# Fitting a Helical Minibinder to a Bacterial N-Acetyltransferase Domain

A protein surface that mixes hydrocarbon, charged groups and exposed backbone poses a problem of compensation. Covering its nonpolar parts is favorable, but each polar group stripped of water needs a new partner, and every side chain must fit the space available. Here the surface belonged to a bacterial N-acetyltransferase domain-containing protein, and the binder was a 68-residue minibinder. All structures and outcomes described here are computational predictions, not assay results.

Target sequence: MSEKFNNILLRDFKPEDYPQVIDLWLATGLGGAQRGDNLEVITRTLAHGGKLIILTDTISDKIIGTSWLTNDFRRIYLHHFCIDPAFQGKGLSHPLVIASVDYARLCGLQIKLEVHKDNTKAIELYKKHNFSFLGDYMVYIIRNL

Starting binder sequence: NEEELEYLEEEFEELVNAMEWLIFQYFNYIENGELTPVLRKSYIEKFKIVIKNMEQTLEELEEVLKKQ

Co-folded model of the target and the binder:
């Protein structure tokens, strides 16, 4: 067996992971506490049918990937899917996507995501895992209420 | 074209790595006495998914080669 995978595990998020998770999200450009990605929000999504999947290197105790799944009881939504840049290109994104889709299947719900049009690598990964482009929908937000 | 071939070859290598990781996890559960019937079925499905993607990537490579 390849030694490069001996220490890489998938597991569920636990509260003590939060400092590393938020650092990883900032480093990969996905968000931060000031954008509403704080521990309270995460915990609340997990209590209401969500899941936060952690990819970890057990030797260094480093969190090297995440997939955050929220549940509005109609669909599972995949957010903040990332792999630490130092661990990219090693195929680790495939088990992470598979685990994410498996959770939606367990819930009996469709799974959706938003991906920037210029993120071609992520788009191709998602297409390999049977995500379909929906097309004609625009995403709108009111930033201040 | 040559850029398309390189992309697909890299995708195939990543799928090989994903399979290696899944195999390592599966047999690690066996060695630790932790492979339940539910977990075994779950891993069989994961293997099938990666195998299907590997087959599809090879088909795409074949199609690119036919265009040359």
């Amino acid at each position: 067996m390849s030694e490069k995978f001996n220490n890489i595990l998938l597991r569920d998020f636990k509260p003590e992971d939060y400092p590393q998770v938020i650092d990883l999200w900032l480093a990969t450009g996905l968000g931060g506490a000031q954008r509403g990605d704080n521990l309270e929000v995460i915990t609340r999504t997990l209590a209401h049918g969500g899941k936060l999947i952690i990819l970890t290197d057990t030797i260094s105790d480093k969190i090297i990937g995440t997939s955050w799944l929220t549940n509005d009881f109609r669909r599972i939504y995949l957010h903040h899917f990332c792999i630490d840049p130092a661990f990219q290109g090693k195929g680790l994104s495939h088990p992470l996507v598979i685990a994410s889709v498996d959770y939606a299947r367990l819930c009996g719900l469709q799974i959706k995501l938003e991906v920037h049009k210029d993120n071609t690598k992520a788009i191709e990964l998602y297409k390999k895992h049977n995500f379909s482009f929906l097309g004609d929908y625009m995403v709108y937000i009111i930033r201040n209420l | 074209n040559e850029e398309e071939l390189e992309y697909l070859e890299e995708e195939f290598e990543e799928l090989v790595n994903a399979m290696e990781w899944l195999i390592f996890q599966y047999f690690n559960y066996i060695e630790n006495g932790e492979l339940t019937p539910v977990l075994r079925k779950s891993y069989i499905e994961k293997f099938k998914i990666v195998i299907k993607n590997m087959e599809q990537t090879l088909e795409e490579l074949e199609e690119v080669l036919k265009k040359q």

Each trial mutated the best design so far, called the baseline, and was compared with it. The starting design had no reliably predicted position on the target.

## Trial 1: Y7→F, E11→D, E14→I and F27→L

These four mutations in the binder's first helix were modeled together, and they appeared to impair binding. They removed a hydroxyl, shortened one acid, made another position nonpolar and gave up an aromatic ring. Neither design docked convincingly, so no contact could explain the decline.

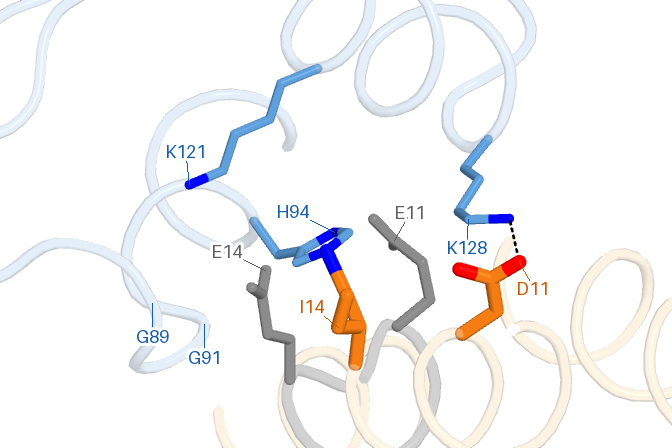
E14→I and E11→D near target G89, G91, H94, K121 and K128, with old side chains in gray, new ones in orange and target residues in blue. Only one of the repeated predictions is pictured each time, with dashes for its possible hydrogen bonds; the description keeps to bonds found in a majority of the models.

## Trial 2: E20→K, I23→N, I49→T and T57→I

For this variant, the predicted affinity declined. The set reversed a charge and redistributed polar and nonpolar groups across both binder helices. The placement stayed uncertain, and no single mutation could be blamed.

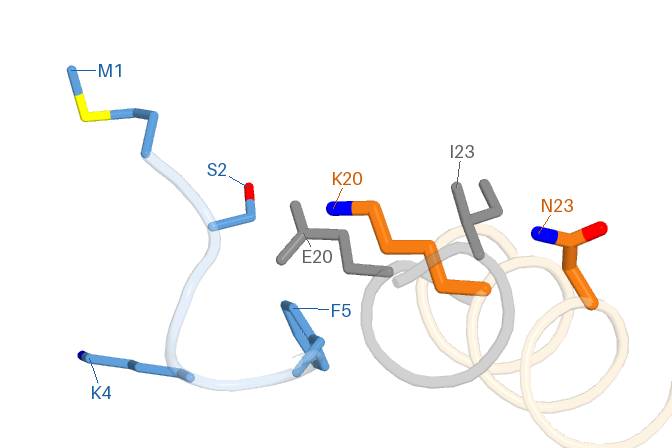
E20→K and I23→N with target M1, S2, K4 and F5.

## Trial 3: E14→M

The prediction for E14→M was no difference. Exchanging a carboxylate for a flexible, nonpolar side chain did not settle the binder on the target.

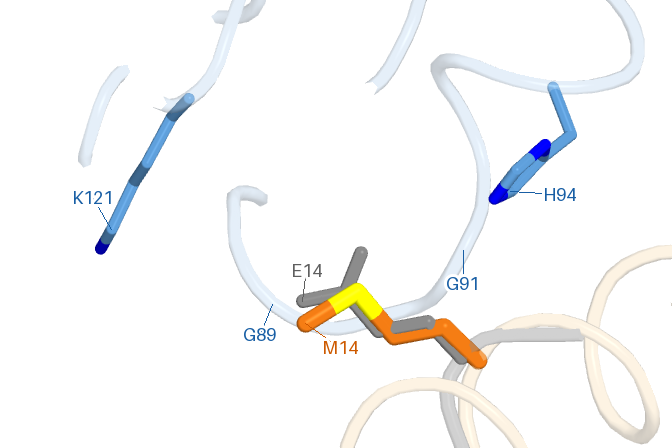
E14→M with target G89, G91, H94 and K121.

## Trial 4: E14→L, A18→H, Q25→M and K46→Y

Predicted binding after these mutations remained comparable. With still no dependable interface, the result said little about the individual side chains, whose effects might have been negligible or offsetting.

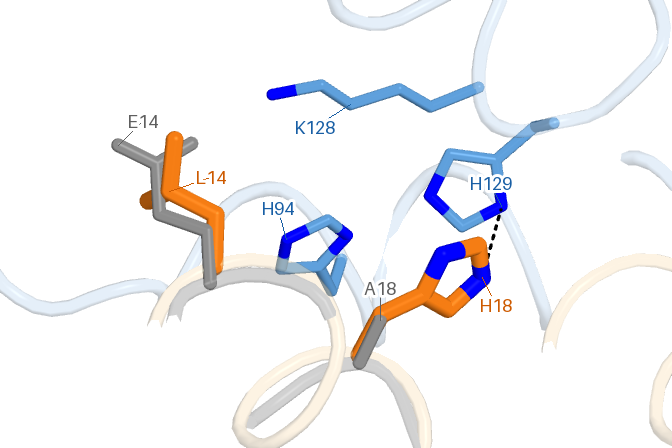
A18→H and E14→L with target H94, K128 and H129, the old binder laid onto the new pose.

## Trial 5: A18→Y

The computed affinity conferred by A18→Y trailed that of the baseline. A methyl group became a bulky phenol, but without a trustworthy complex the cause was unclear. The starting design remained the baseline.

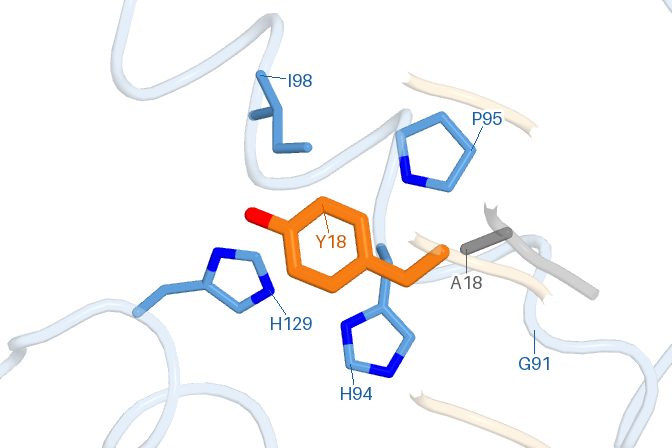
A18→Y with target G91, H94, P95, I98 and H129.

## Trial 6: W21→F

The W21→F variant was predicted to bind more avidly than the baseline. A well-defined complex now emerged, with binder F21 resting against target F5, I8, L10, L92 and P95. These residues form a nonpolar patch, which plausibly accommodated a phenyl ring better than the larger indole with its polar NH. The mutation was carried forward.

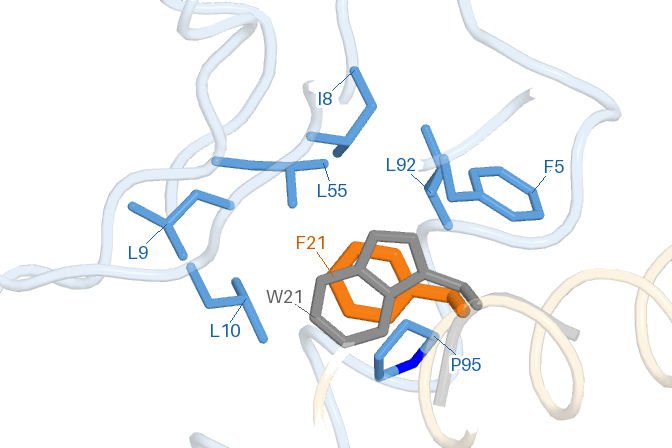
W21→F with target F5, I8, L9, L10, L55, L92 and P95.

## Trial 7: K46→L

When K46→L was modeled, it appeared to impair binding severely. Binder K46, in the second helix, had lain against target I98 and formed a salt bridge with target D102. After the mutation, the complex was no longer well defined. Leucine offers hydrocarbon but nothing to pair with a carboxylate, suggesting that a polar tip mattered here.

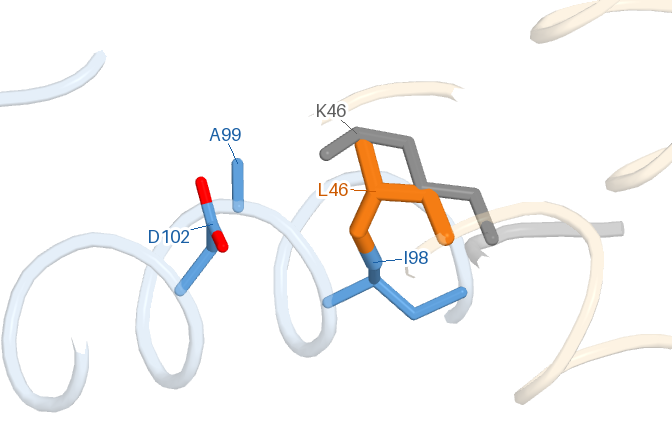
K46→L with target I98, A99 and D102.

## Trial 8: L22→H

For the L22→H variant, predicted affinity held steady. Binder L22 had only grazed target P95, and histidine only grazed target I98. One marginal contact replaced another, and leucine was retained.

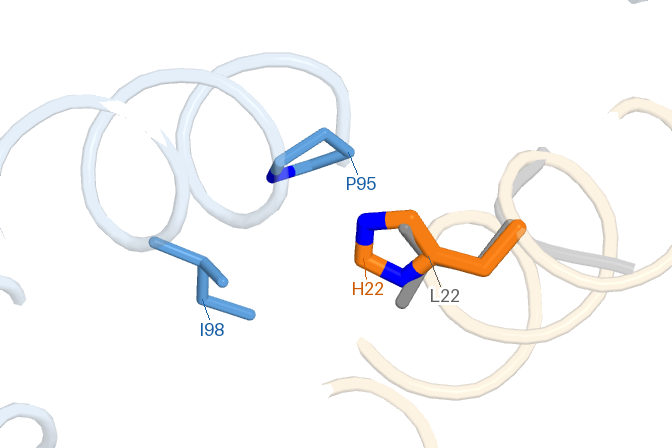
L22→H with target P95 and I98.

## Trial 9: A18→H

The prediction for A18→H was much worse binding. Binder A18 had sat against target H94, and with histidine in its place the binder lost its reliable placement. Together with the decline for tyrosine in trial 5, this suggested room for only a small side chain. The same mutation had passed unnoticed in trial 4, perhaps because there was then no settled interface to disrupt.

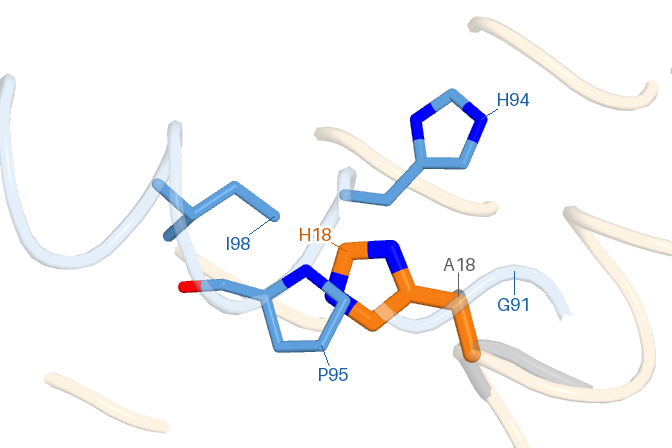
A18→H with target G91, H94, P95 and I98, the variant laid onto the earlier design's pose.

## Trial 10: I49→L

Predicted binding after I49→L deteriorated. Binder I49 had packed against target I98, whereas the leucine variant could not be placed with confidence. The two side chains are isomers, so the likely cause was shape: moving the branch point may have spoiled the fit.

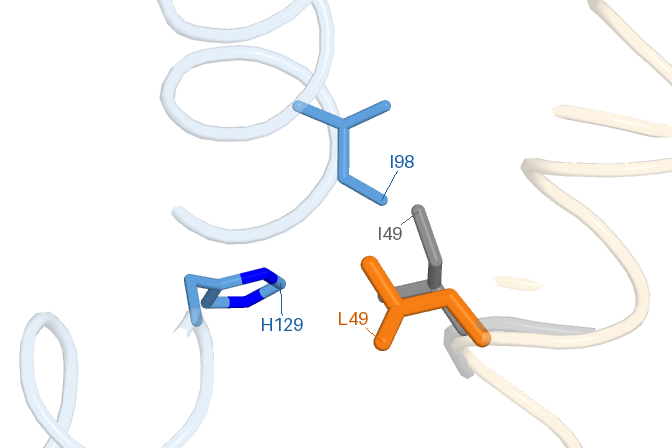
I49→L with target I98 and H129.

## Trial 11: F24→A

The computed affinity conferred by F24→A exceeded that of the baseline. Binder F24 had pressed against target F5 and N6, while alanine merely brushed target S2 and N6. Elsewhere, binder N53 gained a hydrogen bond to the backbone of target K128. Removing the ring may have let the whole binder seat more comfortably, a reminder that a contact is not necessarily a benefit. The mutation was kept.

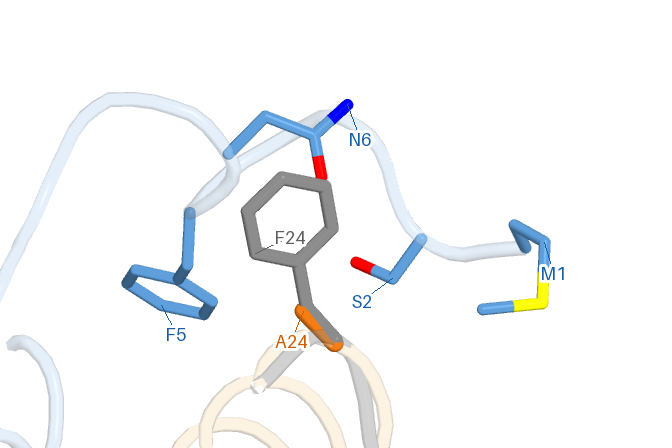
F24→A with target M1, S2, F5 and N6.

## Trial 12: L22→Y

The L22→Y variant was expected to bind more avidly than the baseline. Leucine had scarcely reached target P95 and I98, but tyrosine packed against both. Its broad ring probably covered this nonpolar surface in a way that neither leucine nor the smaller histidine could. The gain came although binder K46 lost its packing on target I98 and binder N53 lost its backbone hydrogen bond. Y22 joined the baseline.

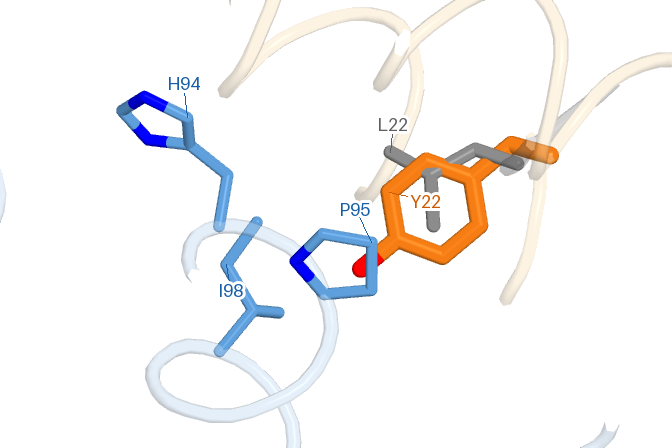
L22→Y with target H94, P95 and I98.

## Trial 13: E11→D, N28→R, V38→A and N53→L

Modeled together, these mutations appeared to enhance binding. Binder E11 had simply lain against target K128, whereas D11 formed a salt bridge with it. Binder N28 had made no lasting contact, but the longer R28 hydrogen-bonded to the backbone of target N6. Binder L53 packed on target K128 as asparagine had, presumably suiting the lysine's hydrocarbon stem. Position 38 stayed clear of the target.

Elsewhere, binder F21 regained packing on target L92 and binder A24 settled against target F5, while binder T57 lost a hydrogen bond to target K128. All four mutations were carried forward, and the credit could not be divided among them.

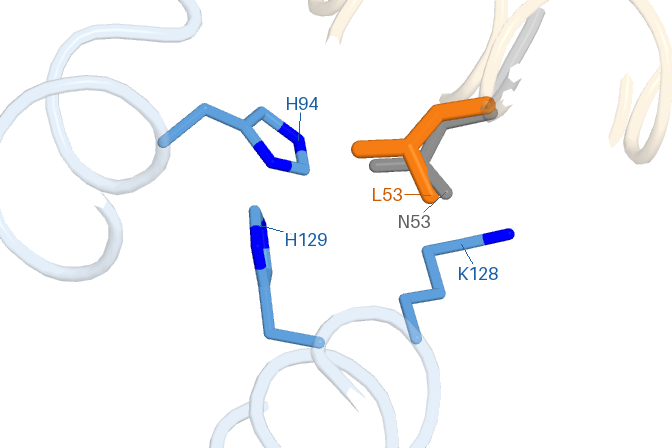
N53→L with target H94, K128 and H129.

## Trial 14: K46→Y

For the K46→Y variant, predicted affinity was essentially unchanged. In this baseline, binder K46 made only glancing contact with target I98. Tyrosine packed on that residue and hydrogen-bonded to target D102, but binder F27 lost its packing on target M1, perhaps offsetting the gain. Unlike leucine, tyrosine combines a nonpolar body with a polar tip, which may explain why it was tolerated. The baseline kept lysine.

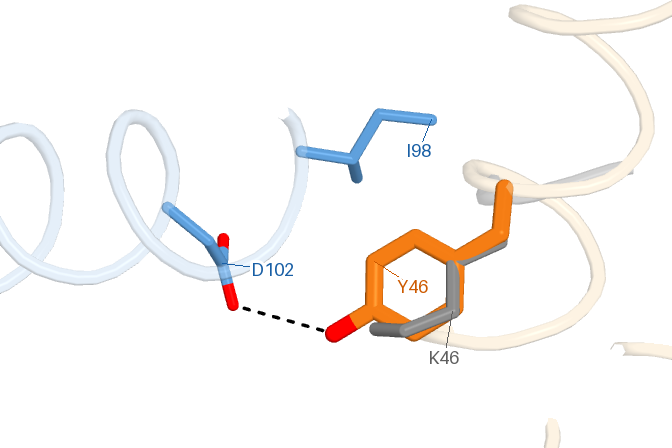
K46→Y with target I98 and D102.

## Trial 15: Y7→K, N17→G, F27→K and K46→Y

The prediction for this set was better binding. Binder Y7 had hardly touched target E124, while K7 formed a salt bridge with it. Binder Y46 again packed on target I98 and hydrogen-bonded to target D102.

The other mutations gave up contacts. Binder N17 had hydrogen-bonded to target K4 and the backbone of target K90, and had packed on target F5 and K90; glycine only skimmed those last two. Binder F27 had rested on target M1, whereas K27 just reached target S2. All four were adopted. Since K46→Y alone had been neutral, the gain probably involved the others, but none was isolated.

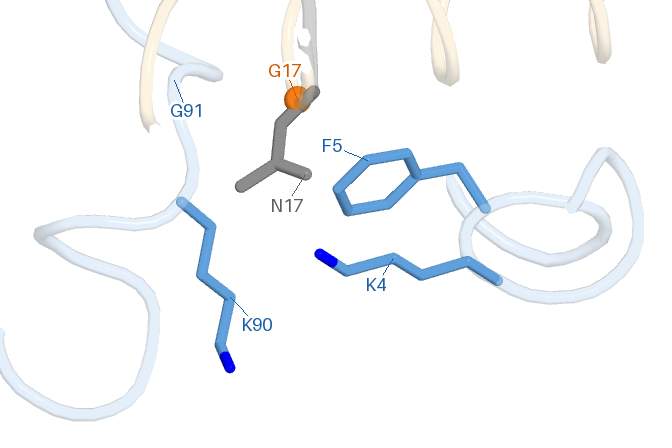
N17→G with target K4, F5, K90 and G91.

## Trial 16: K66→A

Predicted binding after K66→A remained comparable. Neither side chain, near the end of the binder's second helix, made persistent contact with the target, so removing the charge cost no interaction across the interface. The baseline stood.

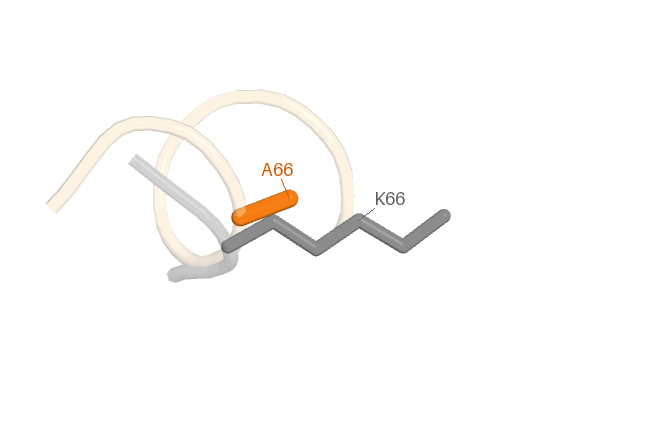
K66→A, with no target residue close enough to be drawn.

## Trial 17: L61→I

The computed affinity conferred by L61→I roughly equaled that of the baseline. In contrast to the isomer exchange at binder position 49, this one involved no steady target contact before or after. It was not adopted.

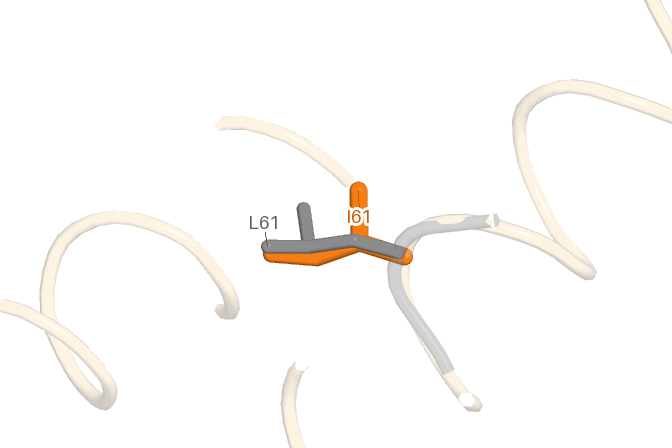
L61→I, with no target residue close enough to be drawn.

## The final design

The best design was that of trial 15. It had a confidently modeled interface and was predicted to bind far better than the start.

Final binder sequence: NEEELEKLEEDFEELVGAMEFYIAQYKRYIENGELTPALRKSYIEYFKIVIKLMEQTLEELEEVLKKQ

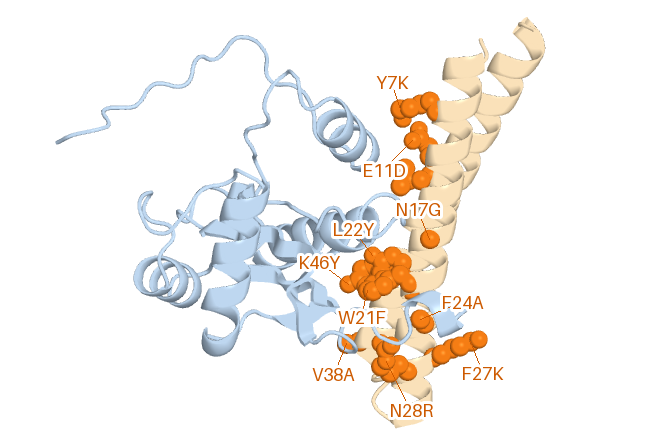
The whole final complex, with the target in pale blue, the binder in pale orange and side chains that differ from the start as orange spheres.

## What this target wants from a binder

The predictions favored a closely fitted nonpolar center. Binder F21 covered target F5, I8, L10, L92 and P95, binder Y22 covered target P95 and I98, and binder I49 also met target I98. Small side chains were preferred nearby, with binder A18 against target H94 and P95, and binder A24 against target F5. Binder E14 packed on target G89 and G91, L15 on target H94, and L53 on target K128.

Around this center, the modeled interface paired complementary polar groups. Binder K7, D11 and E20 formed salt bridges with target E124, K128 and K4, respectively, and binder Q25 and R28 hydrogen-bonded to the backbone of target I8 and N6. None of these pairings was tested alone. Binder position 46 appeared to need a side chain, such as lysine or tyrosine, able to lie along target I98 and offer a polar tip to target D102.

The predictions argued against excess bulk on the binder, namely tryptophan at 21, phenylalanine at 24, and histidine or tyrosine at 18, and against leucine at 46 or 49. Mutations away from the interface, at 61 and 66, made little difference. Overall, they favored side chains sized to the local surface, even when that meant giving up a contact.